User: Which surface of this Bacillus adhesin does the nanobody cover?

Target sequence: MVITESAKQMLTRIIKEQNADGIRFYFAGQGCCGPQLGITLDAPEADDEIKVINGIQVAFDKRILNMTTDVTLDQQGGQLALLGGGDNGCC

Starting nanobody: QVQLQESGGGLVQPGGSLRLSCAASGSISGYLSLGWYRQAPGKQREQVATILGDEYTNYADSVKGRFTISRDNAKNTVYLQMNSLKPEDTAVYYCNASKNLQPPPEDQSWGQGTQVTVSS

Structure prediction before any mutation:
């Protein structure tokens, strides 16, 4: 996973505002195109894989860790964007 | 989930201003993503403005420089200041909230909407 400098700047501000330690990629349920994921500021869970990426502490739910390997986390117009790793088909 | 209720819509002439309010049933201080969306008849709902955390705002290109989103955590309210209104801004405006930075659709809360009509 890659976190861009613009995403790092945004996340660093939000993490500080919310008095958090980092971000967590969580399993948000099974969708039509495969597992859905979300991003939160909650503390890591006991089974999470924890990494530091571009100075940001990132916790990964093990169920979705594989989906994040080739993903870039970017900031575009004040929003987070997940680039890459997409699936080609939907039900 | 928090319950949201919009107010402040109405009929206004082109070039006029409105301020929309979105009152939450509980504390919004833990809601990282707040926003305003709109839907005109026969069109898909579109993002108008969002705020992540306290300061990170994003606006649709069609409203940049005219609309301003803000949040007041003490009053549990989200605002949309709409200036220089155009007929194209006519729509039902919906408030949206989520506790997550990138939530799936089922983790979002929506208001019932308030009508804005810009007509001469």
């Amino acid at each position: 996973m890659v976190i861009t400098e613009s995403a790092k700047q945004m996340l660093t501000r939000i993490i500080k505002e919310q008095n958090a330690d980092g971000i967590r990629f969580y399993f948000a349920g099974q969708g039509c195109c495969g597992p859905q994921l979300g991003i939160t500021l909650d503390a890591p869970e006991a089974d999470d894989e924890i990494k530091v990426i571009n100075g940001i502490q990132v916790a990964f739910d093990k169920r979705i860790l594989n989906m994040t390997t080739d993903v870039t986390l970017d900031q575009q117009g004040g929003q987070l964007a997940l680039l890459g790793g997409g699936d080609n088909g939907c039900c | 989930q928090v319950q949201l209720q919009e107010s402040g819509g109405g009929l206004v002439q082109p070039g006029g201003s409105l301020r929309l309010s979105c009152a939450a049933s509980g504390s919004i201080s833990g809601y990282l993503s707040l926003g305003w969306y709109r839907q005109a008849p026969g069109k898909q709902r579109e993002q108008v403005a969002t705020i992540l955390g306290d300061e990170y705002t994003n606006y649709a290109d069609s409203v940049k420089g005219r609309f301003t989103i803000s949040r007041d955590n003490a009053k549990n309210t989200v605002y949309l200041q709409m200036n220089s209104l155009k007929p194209e801004d006519t729509a039902v405006y919906y408030c949206n909230a989520s506790k997550n930075l990138q939530p799936p659709p089922e983790d979002q809360s929506w208001g019932q909407g308030t009508q804005v009509t810009v007509s001469s």

Reply: It covers a helix bearing target Met10, Arg13, Ile14 and Glu17, strands bearing Tyr26 and Ile39, and the turn and strand from Gly77 onward. All structures and binding outcomes here come from computation, not measurement. Nanobody numbering is sequential, and each step mutates the parent, the best design so far.

User: What happens with p.Gly53Phe and p.Tyr56Val in CDR2?

Reply: Predicted affinity decreases sharply. In the parent, Gly53 grazes target Glu17 and Tyr56 rests on target Met10 and Arg13. The mutant has no reliable pose, so crowding at 53 and lost ring contact at 56 are only possible explanations.

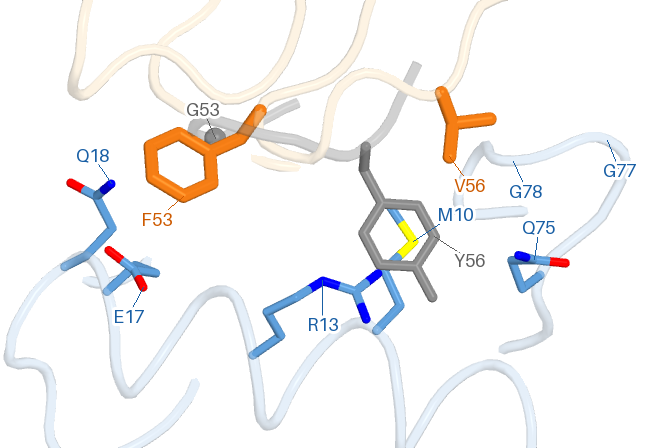
Mutations p.Gly53Phe and p.Tyr56Val near target Met10, Arg13 and Glu17, with old side chains gray, new ones orange and target residues blue. Only one of the repeated predictions is pictured each time, with dashes for its possible hydrogen bonds; a bond that most other predictions lack is treated as absent in the text.

User: And p.Glu55Val with p.Tyr56Phe?

Reply: This pair is predicted to bind more weakly, again without a dependable pose. Phenylalanine keeps the ring, but valine cannot make Glu55's salt bridge to target Arg13, a plausible cost.

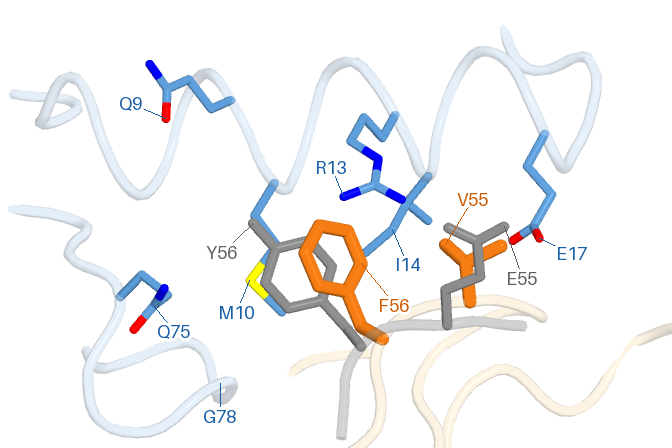
Mutations p.Glu55Val and p.Tyr56Phe beside target Met10, Arg13 and Glu17.

User: What about p.Leu52Gln and p.Tyr56Val?

Reply: The modelled interface deteriorates, and the pose is uncertain. Both original CDR2 residues lie against target Met10. A polar glutamine and a short valine may cover that greasy side chain poorly.

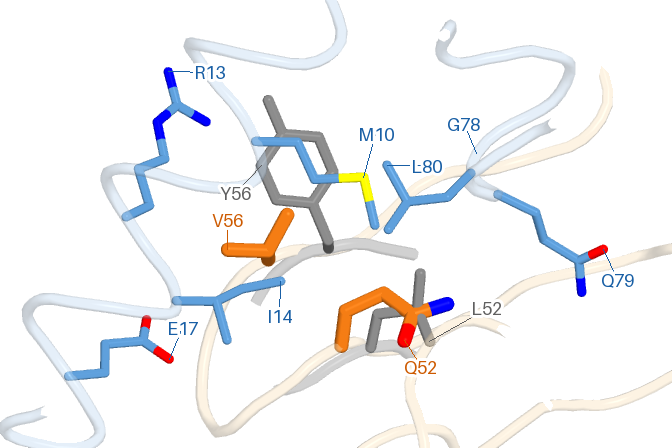
Mutations p.Leu52Gln and p.Tyr56Val around target Met10, Arg13 and Ile14.

User: How does p.Asp54Leu fare with p.Tyr56Phe?

Reply: Predicted affinity increases, making this the new parent. Leu54 keeps the backbone hydrogen bond and contact with target Glu17, without setting a negative charge beside it. Phe56 retains target Met10 and Arg13 and adds Ile14. Binder Leu52 now reaches target Ile14 and Leu80, and binder Thr50 hydrogen-bonds to target Gln79. Better nonpolar packing and less repulsion may both contribute.

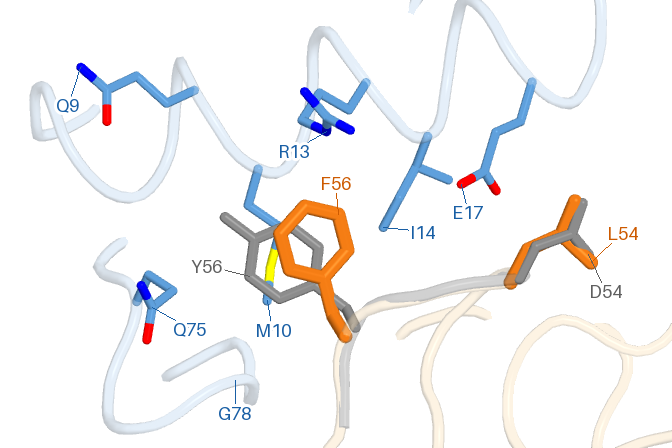
Mutations p.Asp54Leu and p.Tyr56Phe with target Met10, Arg13, Ile14 and Glu17.

User: In CDR3, what do p.Lys99Arg and p.Gln102Tyr do?

Reply: The modelled interface improves, and both are carried forward. Neither residue at 99 has a lasting target contact. Tyr102 preserves glutamine's backbone hydrogen bond and contact with target Ile39, and also covers Leu80 and Leu82. A ring suits that hydrophobic patch and is the likelier contributor, though it is not tested alone.

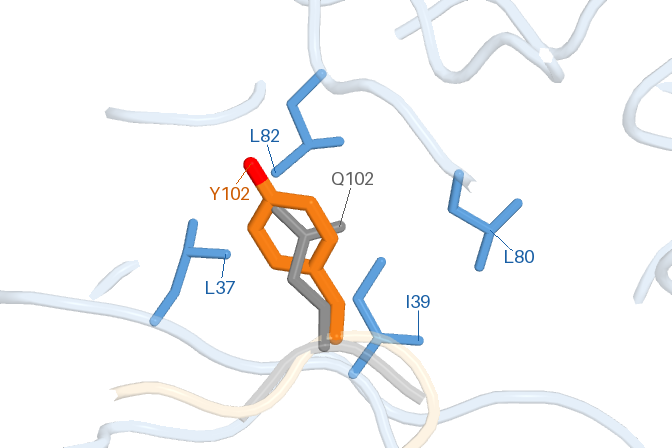
Mutation p.Gln102Tyr among target Leu37, Ile39, Leu80 and Leu82.

User: What follows from p.Leu32Gly and p.Asn58Asp?

Reply: The design is predicted to bind much more weakly. In CDR1, glycine gives up Leu32's contacts with target Gln18 and Leu41. In CDR2, Asn58 hydrogen-bonds to the backbone of target Gly77 and touches Gln79, whereas aspartate, lacking a side-chain donor, only meets Gly78. Binder Leu101 also loses side-chain contact with target Ile39. Either mutation could be responsible.

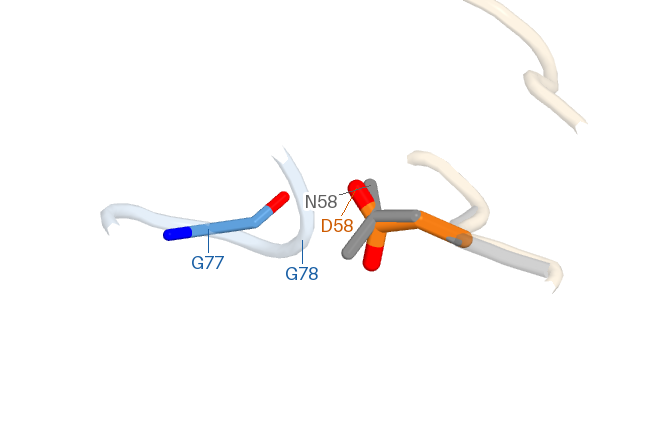
Mutation p.Asn58Asp near target Gly77 and Gly78, with the old binder overlaid on the new pose.

User: Suppose the step is p.Gly53Ala, p.Thr57Ser and p.Leu101Phe?

Reply: Predicted affinity decreases steeply, with no trustworthy pose. Gly53 and Thr57 in CDR2 only skim the target. Leu101 in CDR3 nestles among target Ile14, Ile39, Leu41 and Leu80, where a ring might fit badly, but the three effects cannot be separated.

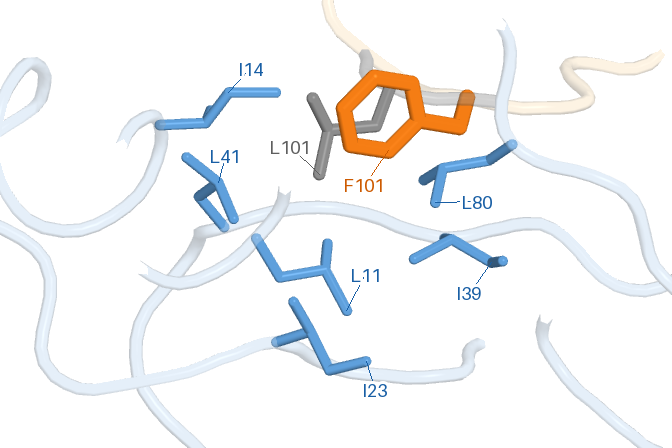
Mutation p.Leu101Phe amid target Ile14, Ile39, Leu41 and Leu80.

User: What about p.Pro103Trp and p.Glu106Ile in CDR3?

Reply: Predicted affinity is essentially unchanged, so the parent stays. Pro103 only brushes target Tyr26, while Trp103 lies against Gln79 and forms a backbone hydrogen bond with Leu80. Position 106 remains peripheral. Binder Tyr102 gains contacts, but binder Gln47 loses its bond to target Gln79 and Leu52 leaves target Met10, so gains and losses may cancel.

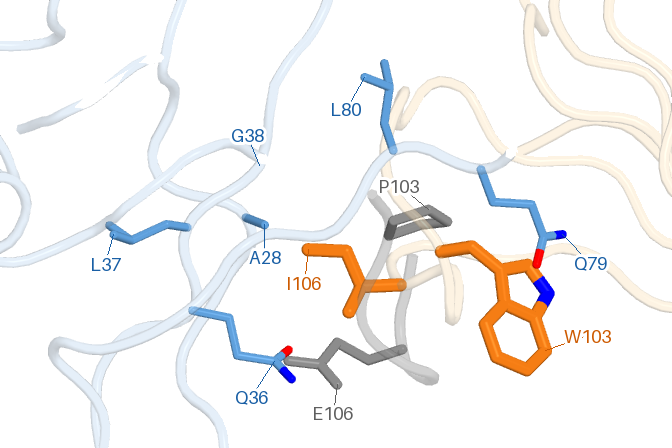
Mutations p.Pro103Trp and p.Glu106Ile near target Ala28, Gln36, Gln79 and Leu80, with the old binder overlaid on the new pose.

User: And p.Leu52Ile, p.Leu54Ile and p.Asn100Gly together?

Reply: The modelled interface deteriorates greatly. Ile54 keeps leucine's contacts with target Glu17, but Ile52, branched closer to the backbone, holds only target Ile14 and loses Met10 and Leu80. In CDR3, glycine forfeits Asn100's hydrogen bonds to target Tyr26 and Thr40. The losses at 52 and 100 are the likelier causes.

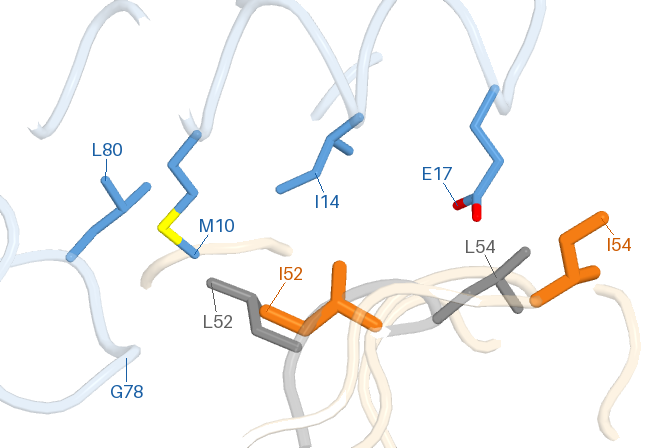
Mutations p.Leu52Ile and p.Leu54Ile with target Met10, Ile14, Glu17 and Leu80.

User: What is the effect of p.Ser33Tyr with p.Phe56Tyr?

Reply: The modelled interface is about as good as the parent's, which is retained. Position 33 in CDR1 stays clear of the target, and Tyr56 matches phenylalanine's contacts with target Met10, Arg13, Ile14 and Gly78. The hydroxyl seems tolerated, although binder residues 54 and 100 lose hydrogen bonds to target Glu17 and Thr40, respectively.

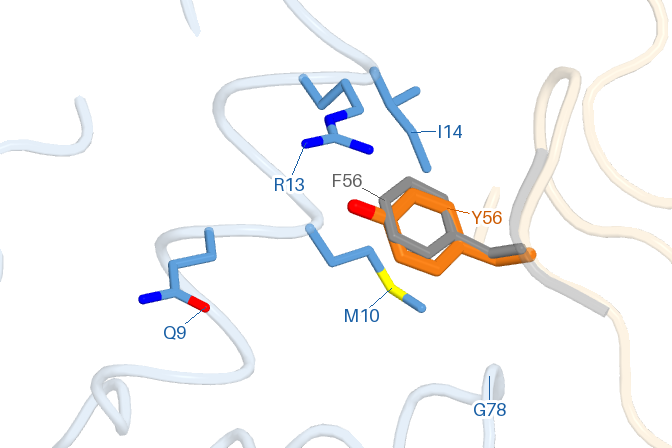
Mutation p.Phe56Tyr beside target Met10, Arg13, Ile14 and Gly78.

User: How about p.Ser29Thr and p.Phe56Trp?

Reply: This version is predicted to bind more weakly. Thr29 in CDR1 loses serine's faint touch on target Gln18. Trp56 keeps target Met10 and Arg13 but not Ile14 or Gly78, and binder Leu52 comes off target Leu80. Despite new framework hydrogen bonds, the larger ring may sit less snugly.

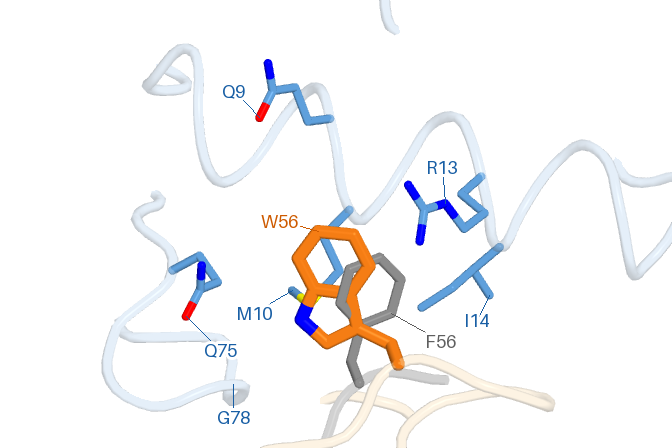
Mutation p.Phe56Trp near target Met10, Arg13, Ile14 and Gly78.

User: What comes of p.Leu54Glu and p.Tyr102Leu?

Reply: Predicted affinity holds roughly steady, and the parent remains. Leu102 reproduces tyrosine's contacts with target Ile39, Leu80 and Leu82, suggesting that hydrophobic bulk suffices. Glu54 keeps the backbone bond to target Glu17 while placing like charges together. No net penalty appears, so charge relief alone is a doubtful explanation for the earlier gain with Leu54.

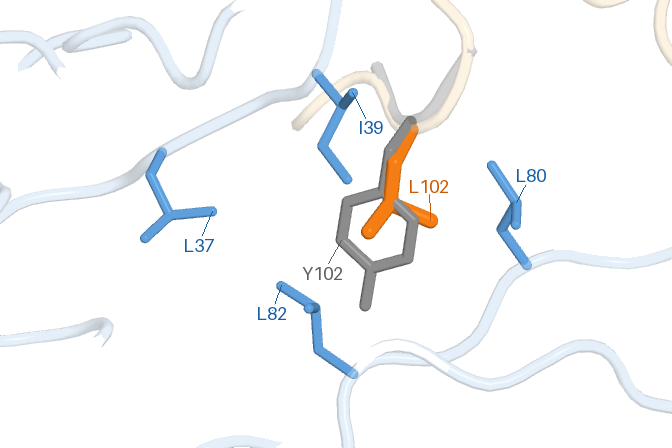
Mutation p.Tyr102Leu among target Leu37, Ile39, Leu80 and Leu82.

User: And p.Glu55Asp with p.Pro104Asn?

Reply: Predicted affinity decreases. Asp55 still pairs with target Arg13, and Asn104 in CDR3 touches target Ala28 as proline does. Binder Leu54 loses its backbone bond to target Glu17, but that also happens without penalty in the step with Tyr33, so the contacts leave the decline largely unexplained.

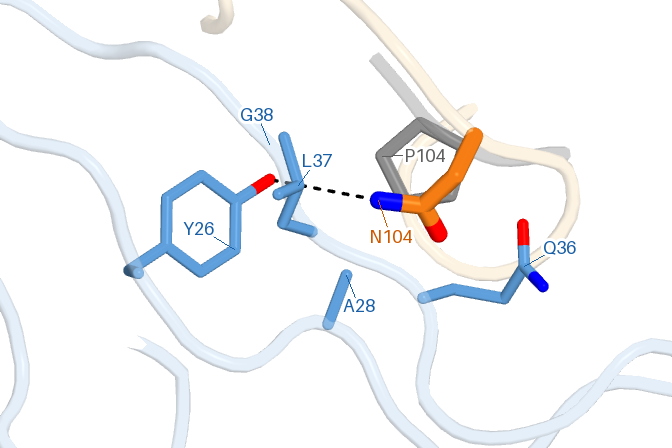
Mutation p.Pro104Asn near target Tyr26, Ala28 and Gln36.

User: What do p.Glu55Gly and p.Phe56Tyr give?

Reply: The modelled interface deteriorates. Glycine removes the salt bridge to target Arg13, and Tyr56 keeps target Met10, Arg13 and Gly78 but misses Ile14. Since tyrosine is tolerated in an earlier step, the loss of Glu55 is the stronger suspect.

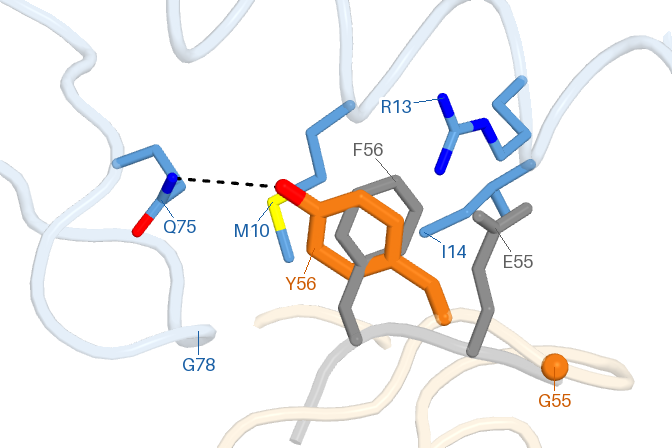
Mutations p.Glu55Gly and p.Phe56Tyr around target Met10, Arg13 and Ile14.

User: What happens with p.Ser33Arg, p.Arg99Lys and p.Asn100Ser?

Reply: The design is predicted to bind more tightly and becomes the parent. Previously out of contact, positions 33 and 99 now graze target Gln79 and Thr40, respectively. Ser100 keeps asparagine's hydrogen bond and contact with target Tyr26, and swaps the Thr40 bond for one to the Ile39 backbone. Binder Asn58 gains a bond to target Gln79, while Leu52 shifts from target Ile14 and Leu80 to Gln79. A small hydroxyl may suit the strand edge, but no mutation is isolated.

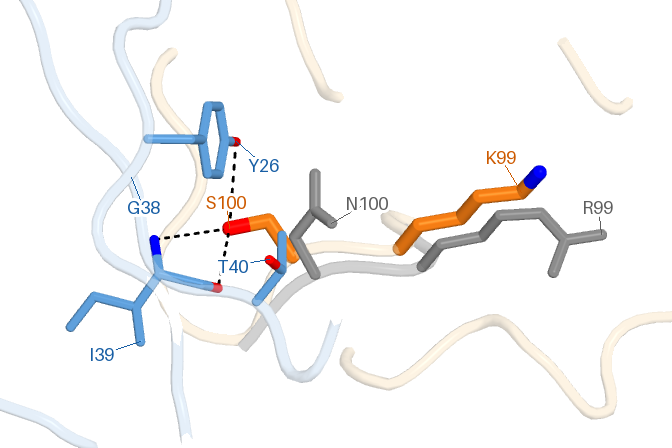
Mutations p.Arg99Lys and p.Asn100Ser with target Tyr26, Gly38, Ile39 and Thr40.

User: How do p.Leu101Phe and p.Pro103Leu fare?

Reply: Predicted affinity decreases markedly. Phe101 keeps leucine's contacts and adds target Leu11, Ile39 and Thr40, while position 103 still only brushes target Tyr26. However, binder Tyr102 loses target Leu80, and Asp107 loses its hydrogen bond to target Tyr26. The ring, or the missing proline, may displace the rest of CDR3.

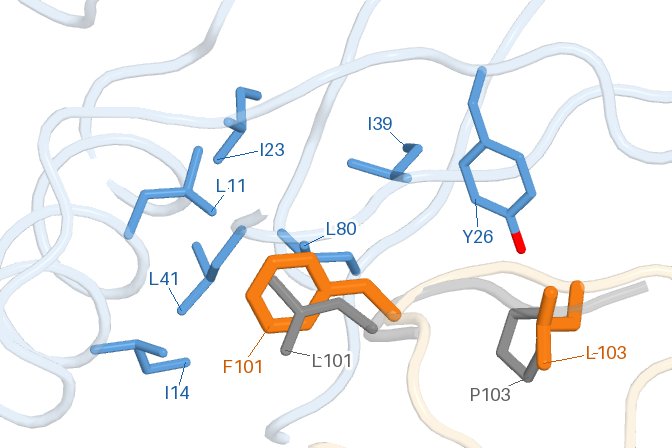
Mutations p.Leu101Phe and p.Pro103Leu near target Leu11, Ile14, Tyr26, Ile39 and Leu80.

User: What about p.Asn58His and p.Ser100Phe?

Reply: The modelled interface deteriorates severely. His58 keeps the bond to target Gln79 but not the one to the Gly77 backbone. Phe100 lies against target Tyr26 and Thr40, yet cannot make serine's hydrogen bonds to Tyr26 and Ile39. Added bulk seems a poor substitute for these polar links.

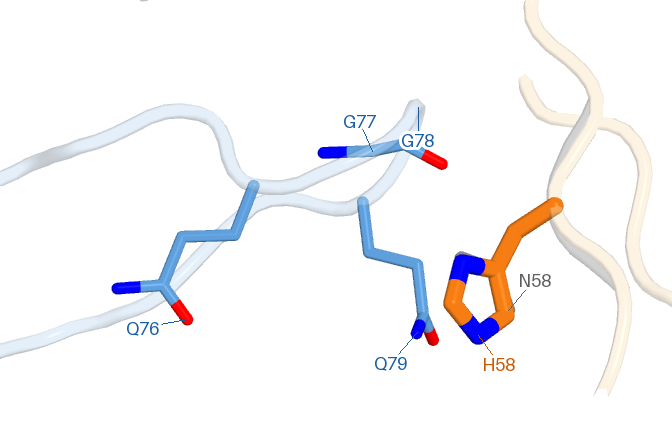
Mutation p.Asn58His beside target Gly77, Gly78 and Gln79.

User: And p.Leu32Phe with p.Asn58Lys?

Reply: This mutant is predicted to bind far more weakly. Phe32 touches target Gln18 and Leu41 just as leucine does. Lys58 still rests on target Gln79 but loses asparagine's hydrogen bonds to it and to Gly77. That is the clearer loss, though the ring at 32 could also contribute.

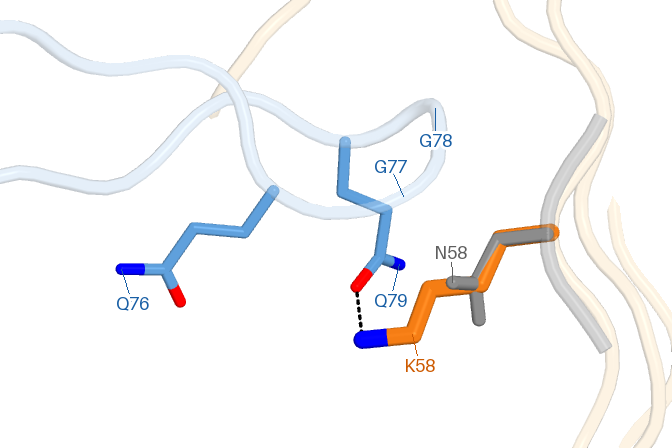
Mutation p.Asn58Lys beside target Gly77, Gly78 and Gln79.

User: What results from p.Leu32Phe, p.Arg33Ser and p.Leu101Phe?

Reply: Predicted affinity decreases by a wide margin. Phe32 adds target Ile14, while Phe101 loses it and reaches Leu11, Ile23, Ile39 and Thr40. Ser33 gives up arginine's slight contact with target Gln79, and binder Asp107 loses some contact with target Tyr26. The two rings may crowd one hydrophobic patch. Every step containing Phe101 is predicted to be much weaker, though it never appears alone.

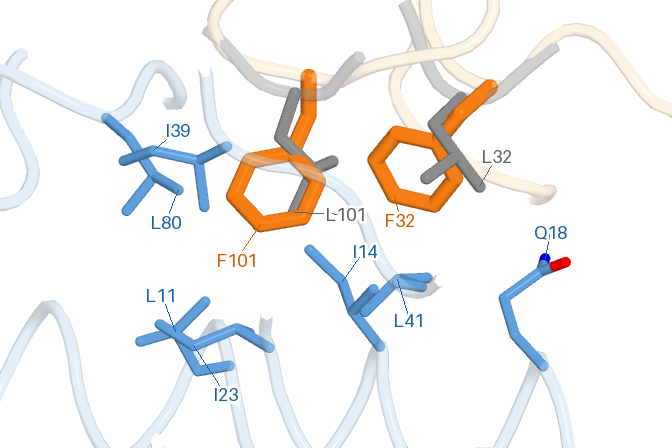
Mutations p.Leu32Phe and p.Leu101Phe among target Leu11, Ile14, Gln18, Ile39 and Leu41.

User: Which design is best overall?

Reply: The one carrying p.Ser33Arg, p.Asp54Leu, p.Tyr56Phe, p.Asn100Ser and p.Gln102Tyr, with position 99 back to lysine. It is predicted to bind far more tightly than the start, with a confidently modelled interface.

Final nanobody: QVQLQESGGGLVQPGGSLRLSCAASGSISGYLRLGWYRQAPGKQREQVATILGLEFTNYADSVKGRFTISRDNAKNTVYLQMNSLKPEDTAVYYCNASKSLYPPPEDQSWGQGTQVTVSS

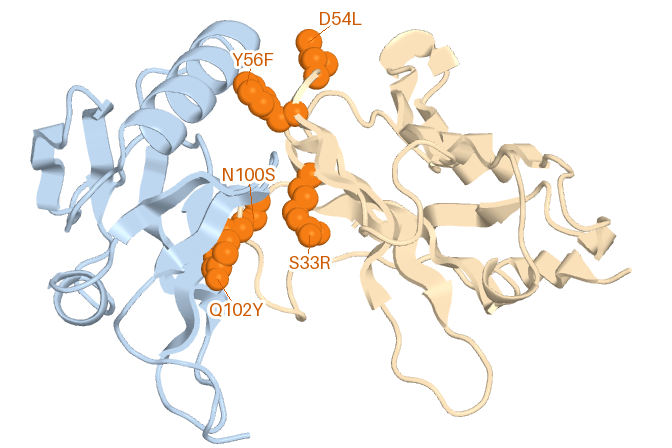
The whole final complex, with the target pale blue, the binder pale orange and side chains differing from the start as orange spheres.

User: So what does this target want from a binder?

Reply: The predictions favor moderately sized hydrophobic side chains framed by specific polar contacts, with the caveat that mutations always come in groups.

Along the target's helix, they favor binder Leu52 and a phenylalanine or tyrosine at 56 over Met10, Glu55 paired with Arg13, and Leu32 against Gln18 and nearby Leu41. Position 54, which meets Glu17 partly through its backbone, seems more permissive.

On the strands, they favor binder Leu101 among target Ile14, Leu41 and Leu80, with its backbone bonded to Ile39, and tyrosine or leucine at 102 over Leu80 and Leu82. A small polar residue at 100, serine in the best design, joins Asp107 in bonding to target Tyr26. Binder Asn58 anchors target Gly77 and Gln79.

They disfavor phenylalanine at binder 32, 100 or 101, glycine at 32 or 100, valine or tryptophan at 56, and the replacements tried for Leu52, Gly53, Glu55 and Asn58. A larger side chain that touches more of the target does not necessarily raise predicted affinity.